The starting design was an 85-residue minibinder that laid two helices against a largely helical face of FliS, the flagellar export chaperone of Chryseomicrobium aureum.

Target sequence: MYNASQIYQTNAVQTASPQELSLMLYNGCLKFIKLASRALEEKNIEQKHIHLVKAQAIITQFRITLDMDIPISKDLDALYMFINEKLIEANTTNNQETLALAEDLVRELRDTWKTMMTGTVTV

Starting design: MKKEELKKALKKLEKKFENVSKAADEIIERFRKLAEKFVSTISDDEEKKKVEELFIRIPKHMVEILKDTLEGEKEEVKEELEELE

The two are predicted to dock like this:
């Protein structure tokens, strides 16, 4: 059995634990999706694109750092691929609903990981 | 005293395990509701099935990892207590 810290191969930043880094990246991804959603509402397609590329880069980082020897990692990789597909779809179609669903999914992942690291359930 | 600190840590871990166990169904249900929303935008039946299965497997496995992690931490604390006794 694995604990939460074993799911990702660590590339530790000097000042943050691997668990803290993961939460920072989830929060960053959510920030860029929210900024893209705001930009789309304002019909600023250029800024929406810039923010979504940054959100996709964070998801790609999660995929690259997965330890594929851990059983859940194959399912997580598939889920991250699905998220990126939805971000690309939202970006190419300017679909606010698709973007909102992608945001909800990233948020649920962040909240579940936060629960794993603190032992408390986020409601 | 170190012994009393370990006893307090064990009680805290037991409470965390109870909280996770009580919330497990809610976590699984939130992912299932998300799957329904995503599936409504998908026309291919095989893709729908893959999404539904993935959204079931992920939260169930994450809850299992949470519980196993807390049990492992509880065992570590219990072992330290036994060494002091």
């Amino acid at each position: 059995m694995y604990n939460a810290s074993q799911i990702y191969q660590t590339n530790a930043v000097q000042t943050a634990s691997p668990q803290e880094l993961s939460l920072m990246l989830y929060n960053g991804c959510l920030k860029f999706i929210k900024l893209a959603s705001r930009a789309l509402e304002e019909k600023n397609i250029e800024q929406k694109h810039i923010h979504l590329v940054k959100a996709q880069a964070i998801i790609t980082q999660f995929r690259i750092t997965l330890d594929m020897d851990i059983p859940i990692s194959k399912d997580l990789d598939a889920l991250y691929m699905f998220i990126n597909e939805k971000l690309i779809e939202a970006n190419t179609t300017n679909n606010q609903e698709t973007l909102a669903l992608a945001e909800d999914l990233v948020r649920e992942l962040r909240d579940t990981w936060k629960t794993m690291m603190t032992g408390t359930v986020t409601v | 005293m170190k012994k009393e600190e370990l006893k307090k840590a064990l009680k805290k871990l037991e409470k965390k395990f109870e909280n996770v166990s009580k919330a497990a169904d809610e976590i699984i249900e939130r992912f299932r509701k998300l799957a329904e929303k995503f599936v409504s935008t998908i026309s291919d039946d095989e893709e729908k099935k893959k999404v539904e299965e993935l959204f079931i497997r992920i939260p169930k496995h994450m809850v299992e990892i949470l519980k196993d992690t807390l049990e492992g931490e509880k065992e570590e604390v219990k072992e330290e207590l036994e060494e002091l006794e």

On the binder's first helix, Leu34 and Phe38 met target Leu105, and Arg30 formed a salt bridge with target Glu108. On the second, Leu54, Phe55 and Ile58 gathered around target Leu79, Arg57 paired with target Asp75, and Met62, Ile65 and Leu66 reached target Met116. All structures and binding outcomes here were computed, and none was checked by experiment. Each variant was built from, and compared with, the best design up to that point, called the parent sequence.

Lys15Ala shortened a first-helix residue that had no lasting contact with FliS. Predicted binding was essentially unchanged, and the parent sequence stayed. The alanine made no lasting contact either, and a new one between binder Lys16 and target Thr118 brought no evident benefit.

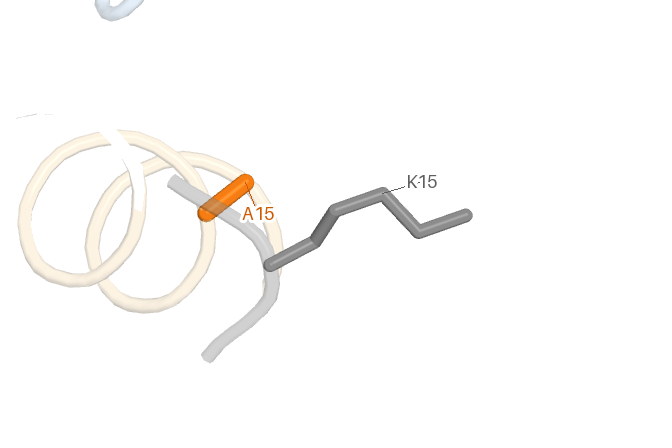
Lys15Ala, with the old side chain gray and the new one orange; target residues, otherwise blue, are too distant to be drawn. These views use one predicted model apiece and draw its polar contacts as dashes; the discussion ignores those that don't recur across predictions.

Phe31Ser removed a first-helix ring that lay against target Glu108. Computed binding went down sharply. The binder could no longer be placed reliably, suggesting that the ring supplied bulk that a small polar side chain could not replace.

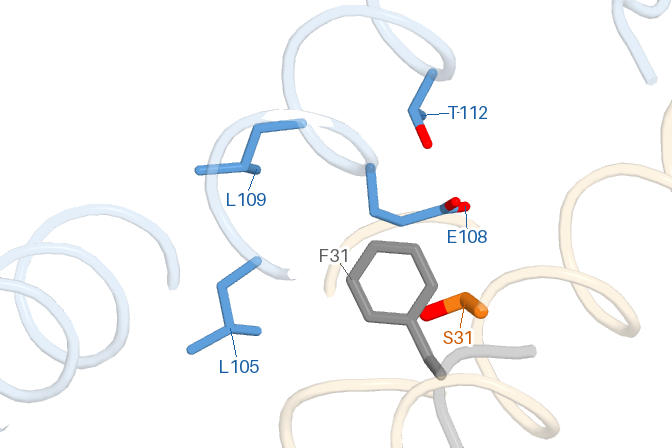
Phe31Ser, with target Leu105, Glu108, Leu109 and Thr112.

His61Gly took away a second-helix side chain that touched target Pro71 and Ile72. The modelled interaction got stronger, and this variant became the parent sequence. Glycine only grazed Ile72, so the gain may have come from relieving crowding.

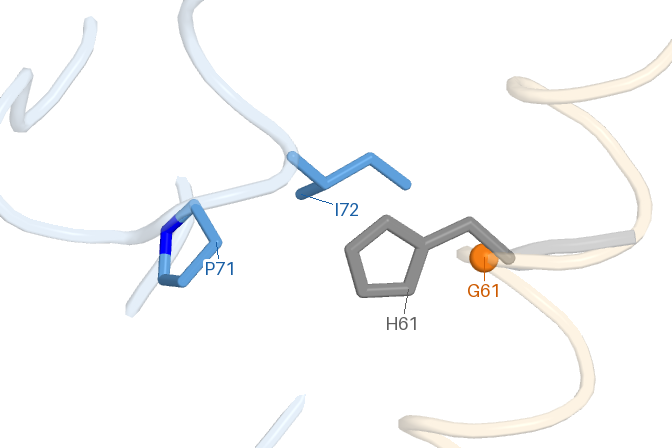
His61Gly beside target Pro71 and Ile72.

Phe31Ile put a branched aliphatic group in place of the ring, which now touched target Leu109 as well as Glu108. Predicted binding was far weaker. No dependable binding arrangement emerged, so hydrophobic character alone appeared insufficient here.

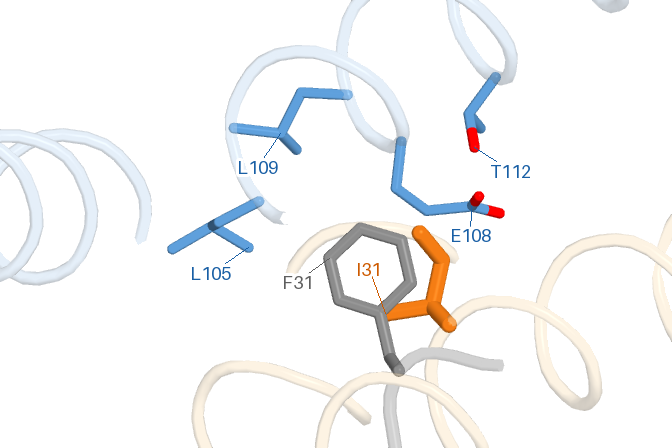
Phe31Ile, with target Leu105, Glu108, Leu109 and Thr112.

Phe31Leu+Lys37Ser changed the same ring along with a first-helix lysine that rested on target Leu101. The modelled interaction got much weaker, and the binder's position became uncertain. Losing the ring was a plausible cause, given the earlier substitutions, but Lys37Ser could have contributed.

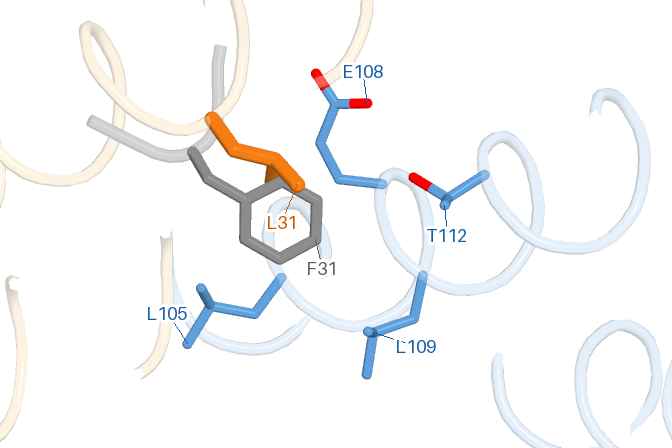
Phe31Leu, with target Leu105, Glu108, Leu109 and Thr112.

Phe55Trp enlarged a second-helix ring seated among target Leu79, Phe82 and Leu105. Computed binding fell steeply. No trustworthy placement was found, perhaps because the indole was too large for a space that accommodated phenylalanine.

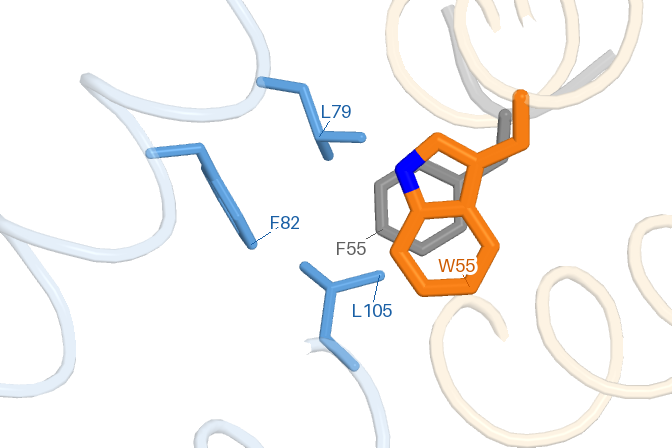
Phe55Trp among target Leu79, Phe82 and Leu105.

Asp68Glu+Thr69Val altered two second-helix residues, neither in regular contact with FliS. Predicted binding was weaker. The replacements did not engage the target either, so the contacts left the loss unexplained.

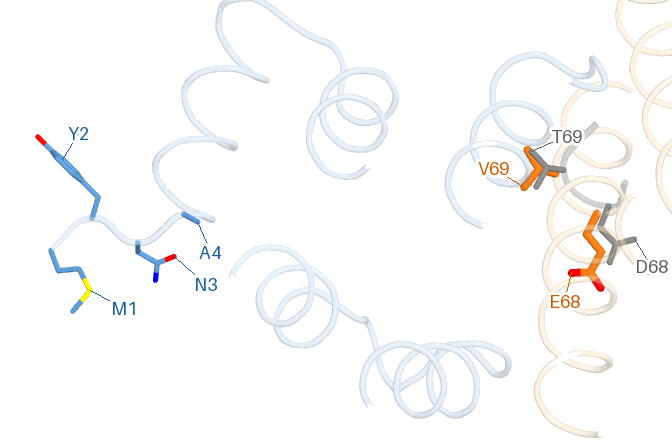
Asp68Glu+Thr69Val, with target Met1, Tyr2, Asn3 and Ala4.

Phe31Lys+Thr69Gln exchanged the ring beside target Glu108 and Leu109 for a charged chain and changed the non-contacting threonine. Computed binding dropped a long way, with no reliable model of the complex. Although lysine can pair with glutamate, it probably made a poor substitute for a flat hydrophobic surface; the effect of Thr69Gln was not isolated.

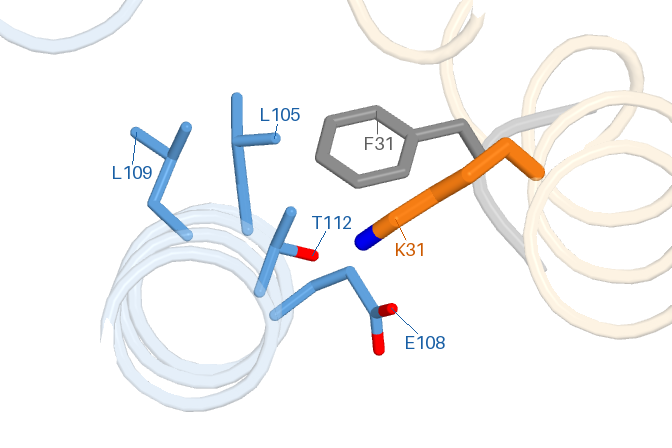
Phe31Lys laid onto the parent sequence's pose, with target Leu105, Glu108, Leu109 and Thr112.

Val20Pro replaced a first-helix residue that just brushed target Gly119. The modelled interaction became far weaker. Proline made no persistent contact, and binder Phe31 lost target Leu109, while binder Glu26, Lys37 and Ile65 gained target Val121, Asp104 and Ile7, respectively. Lacking a backbone amide hydrogen, proline may have distorted the helix.

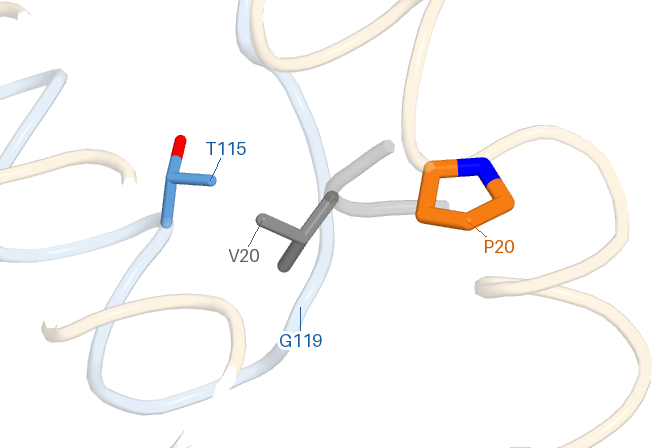
Val20Pro near target Thr115 and Gly119.

Phe38Ile removed a first-helix ring that spanned target Phe82, Lys86, Leu101 and Leu105. Predicted binding was much weaker. Isoleucine kept all but Lys86, yet binder Phe31, Lys37 and Val51 lost target Leu109, Leu101 and Phe82, respectively. The ring seemed to help seat its neighbours too.

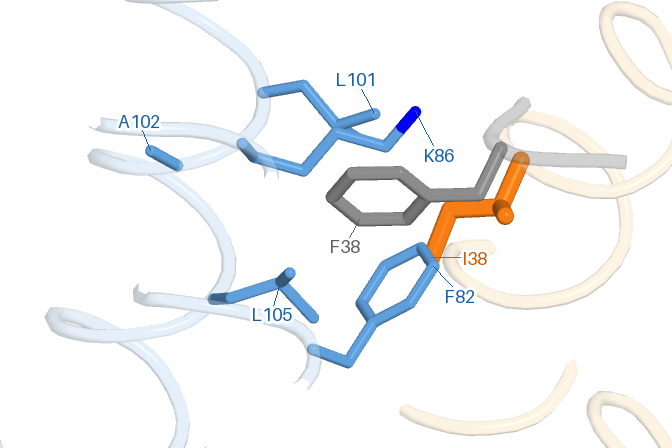
Phe38Ile, with target Phe82, Lys86, Leu101 and Leu105.

Lys37Leu removed the charge from the side chain lying against target Leu101. Computed binding went down heavily. Leucine still touched Leu101, so the contacts offered no clear reason, although lysine may have been better suited to the nearby acidic target Asp104.

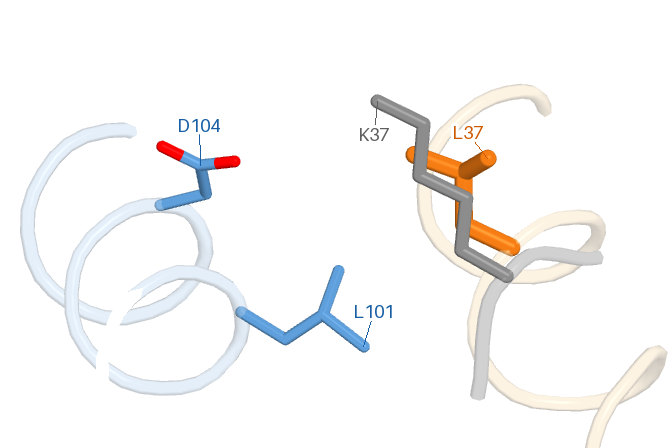
Lys37Leu beside target Leu101 and Asp104.

Ile65Trp+Thr69Glu enlarged a second-helix residue touching target Ile72 and put a charge at non-contacting position 69. Predicted binding was stronger, and both mutations joined His61Gly in the parent sequence. Tryptophan reached target Ile70, Trp113 and Met116, whereas the glutamate made no lasting contact and binder Met62 lost Ile72. Broader hydrophobic coverage was a likely reason, though neither mutation was tried alone.

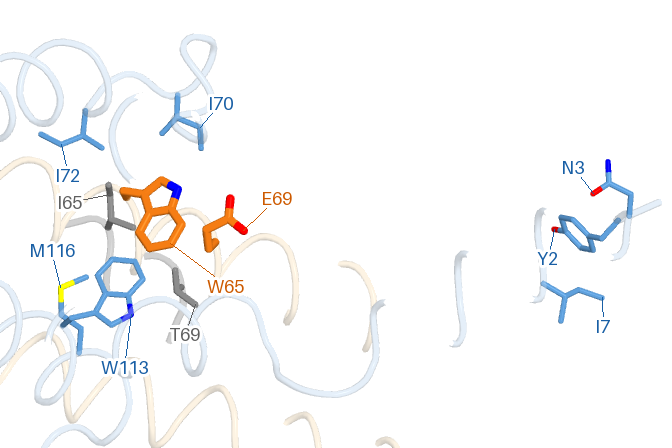
Ile65Trp+Thr69Glu, with target residues including Ile70, Ile72, Trp113 and Met116.

Phe38Tyr+Arg57Lys added a hydroxyl to the ring among target Phe82, Lys86, Leu101 and Leu105, and swapped the partner of target Asp75. The modelled interaction weakened greatly. The new lysine kept the salt bridge; tyrosine hydrogen-bonded to Lys86 but lost Leu105, and binder Phe31 lost target Leu109. The hydroxyl may have unseated the ring, but either mutation could have been responsible.

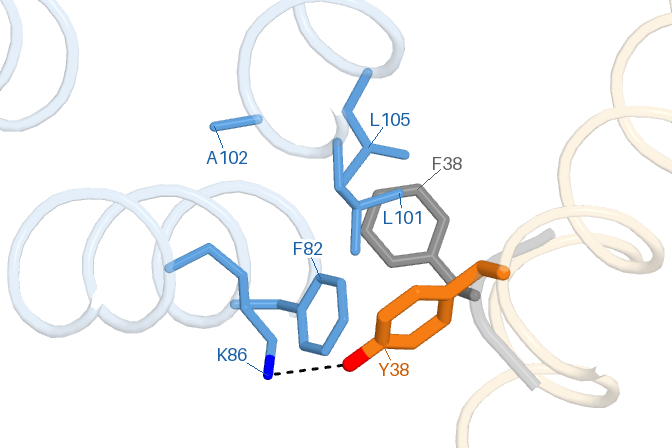
Phe38Tyr, with target Phe82, Lys86, Leu101 and Leu105.

Arg30Tyr replaced the first-helix arginine paired with target Glu108. Computed binding went down. Tyrosine still lay against Glu108 but could form no salt bridge; the binder shifted, and its Ile27 lost target Thr115. The charge pair probably helped hold the helix in register.

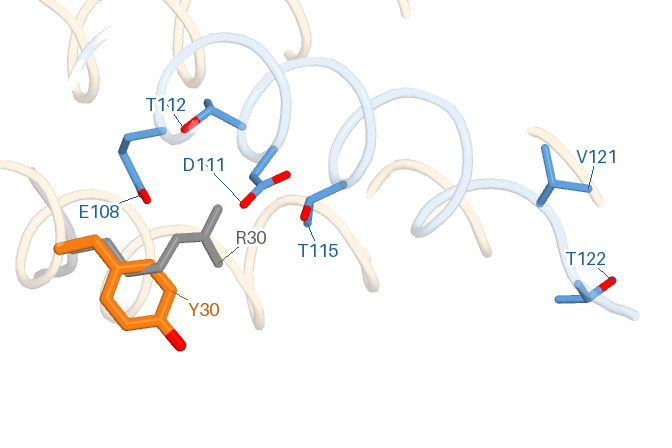
Arg30Tyr, with target residues including Glu108, Asp111, Thr112 and Thr115.

Met62Leu changed a second-helix residue that met target Thr112, Trp113 and Met116. The modelled interaction grew stronger, and the mutation was carried forward. Leucine touched target Ile72 instead, while binder Trp65 lost Trp113. These contacts did not readily explain the gain, though a less flexible side chain may have cost less to fix in place.

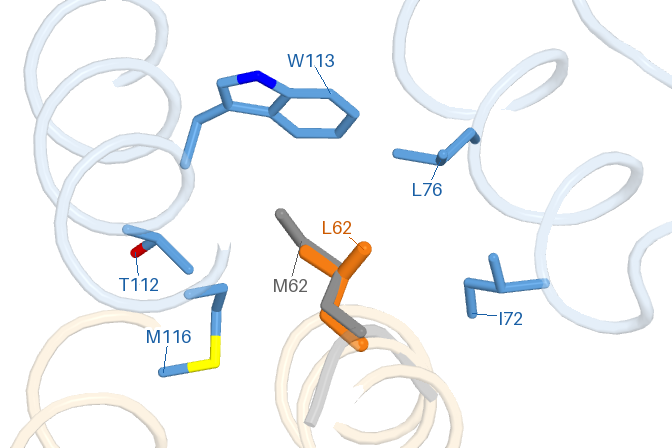
Met62Leu among target Ile72, Leu76, Thr112, Trp113 and Met116.

Asn19Val altered a first-helix residue in glancing contact with target Gly119. Computed binding held about level, and the mutation was not kept. Valine settled against target Gly119 and Thr120, but added contact at this edge apparently counted for little.

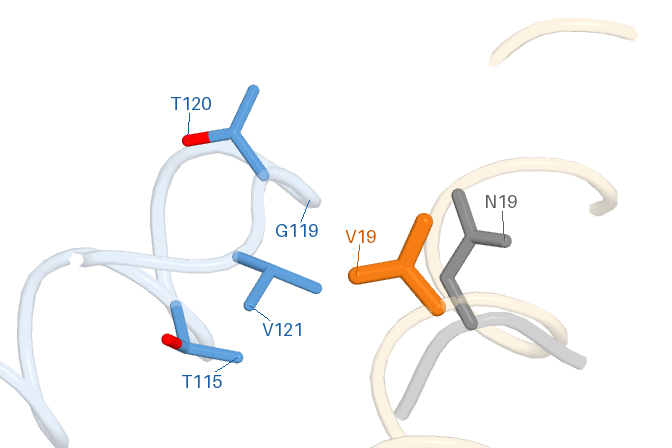
Asn19Val near target Thr115, Gly119, Thr120 and Val121.

Gly61Thr restored a side chain where glycine had only skimmed target Ile72. Predicted binding was far weaker. Threonine made fuller contact with Ile72, as histidine once had, supporting the idea that this position needed clearance.

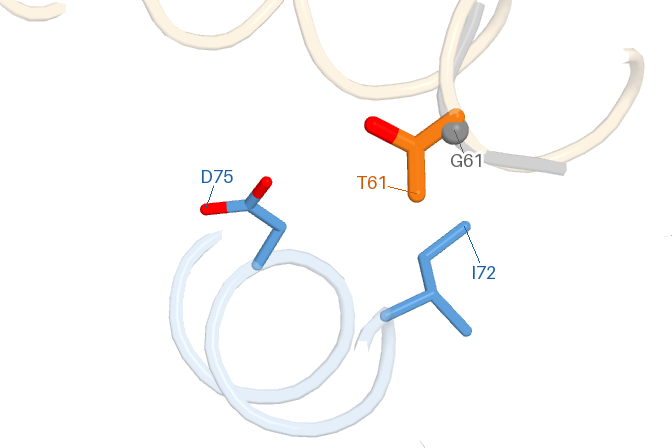
Gly61Thr beside target Ile72 and Asp75.

Leu54Phe enlarged a second-helix residue lying across target Asp75, Ala78 and Leu79. A large fall in computed binding followed. The ring kept those partners, but binder Lys37 traded target Leu101 for a salt bridge with Asp104. Binder Phe38 and Val51 lost target Lys86 and Phe82, respectively, and binder Phe31 gained target Thr112. The added bulk may have pushed the helices out of their fit.

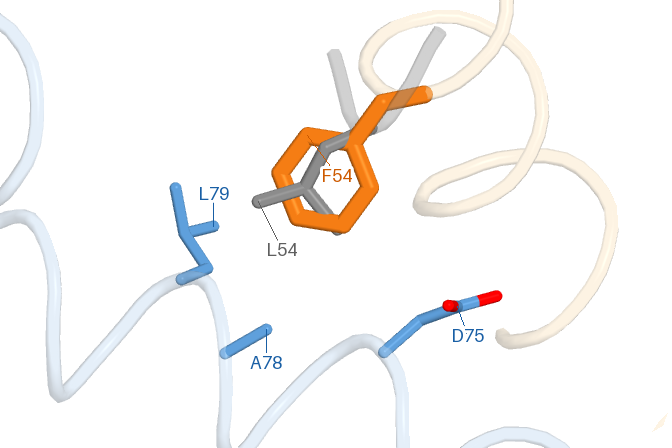
Leu54Phe against target Asp75, Ala78 and Leu79.

Lys16Gln+Phe31Trp changed a first-helix lysine touching target Gly119 and enlarged the ring beside target Glu108 and Leu109. Computed binding went up, and both mutations were kept. Tryptophan retained those partners, reached target Leu79 and Leu105, and hydrogen-bonded to target Thr112; glutamine only brushed target Met116. Binder Asn19 and Ala23 gained target Thr118 and Thr115, respectively, binder Arg30 hydrogen-bonded to the backbone of target Asp111, and binder Leu34 lost target Asp104. The indole plausibly filled its site more completely, although its share could not be separated from that of Lys16Gln.

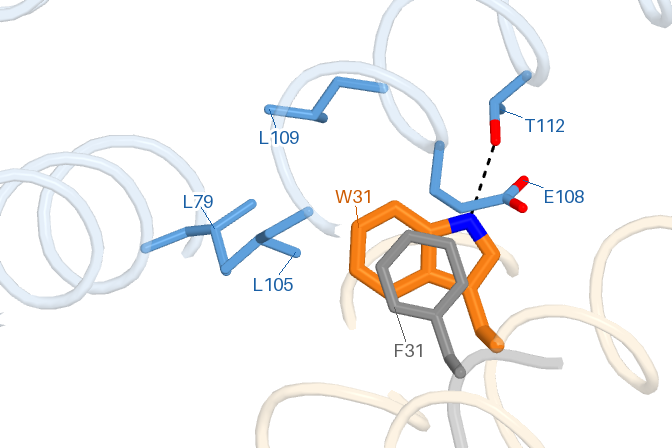
Phe31Trp among target Leu79, Leu105, Glu108, Leu109 and Thr112.

The best design overall was Lys16Gln+Phe31Trp+His61Gly+Met62Leu+Ile65Trp+Thr69Glu, with a confidently modelled interface and far stronger predicted binding than the start.

Final design: MKKEELKKALKKLEKQFENVSKAADEIIERWRKLAEKFVSTISDDEEKKKVEELFIRIPKGLVEWLKDELEGEKEEVKEELEELE

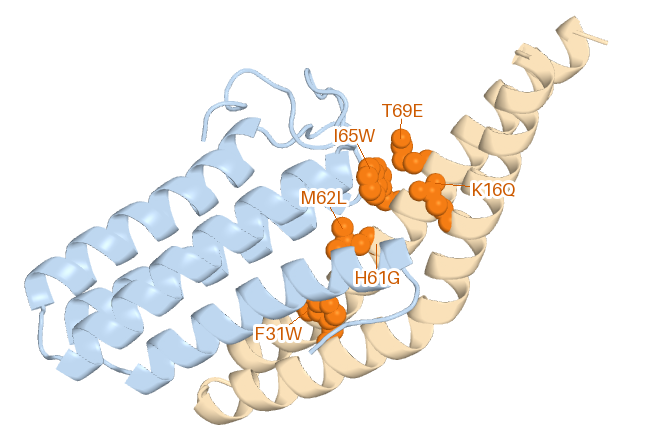
The final complex, with FliS pale blue, the binder pale orange and side chains that differ from the start as orange spheres.

The predictions favored a binder that covered the hydrophobic surface around target Leu79, Phe82, Leu101, Leu105 and Leu109 with closely sized side chains. That meant an aromatic ring at binder position 31 (tryptophan in the best design), phenylalanines at 38 and 55, and leucine at 54, supported by the unvaried Leu34 and Ile58. Toward target Ile72, Trp113 and Met116, they favored glycine at binder position 61, leucine at 62 and tryptophan at 65, the last tried only alongside Glu69. Positive charges bordered this core, with binder Arg30, Lys37 and Arg57 pairing with target Glu108, Asp104 and Asp75 in the final model.

The changes to avoid in the binder, by the same predictions, were losing the ring at 31 or 38, adding bulk at 54, 55 or 61, removing the charge at 30 or 37, and placing proline within the first helix. Phe38Tyr+Arg57Lys and Asp68Glu+Thr69Val were also disfavored as pairs. Extra contact alone was a poor guide, since larger side chains appeared to help only where the target left room for them.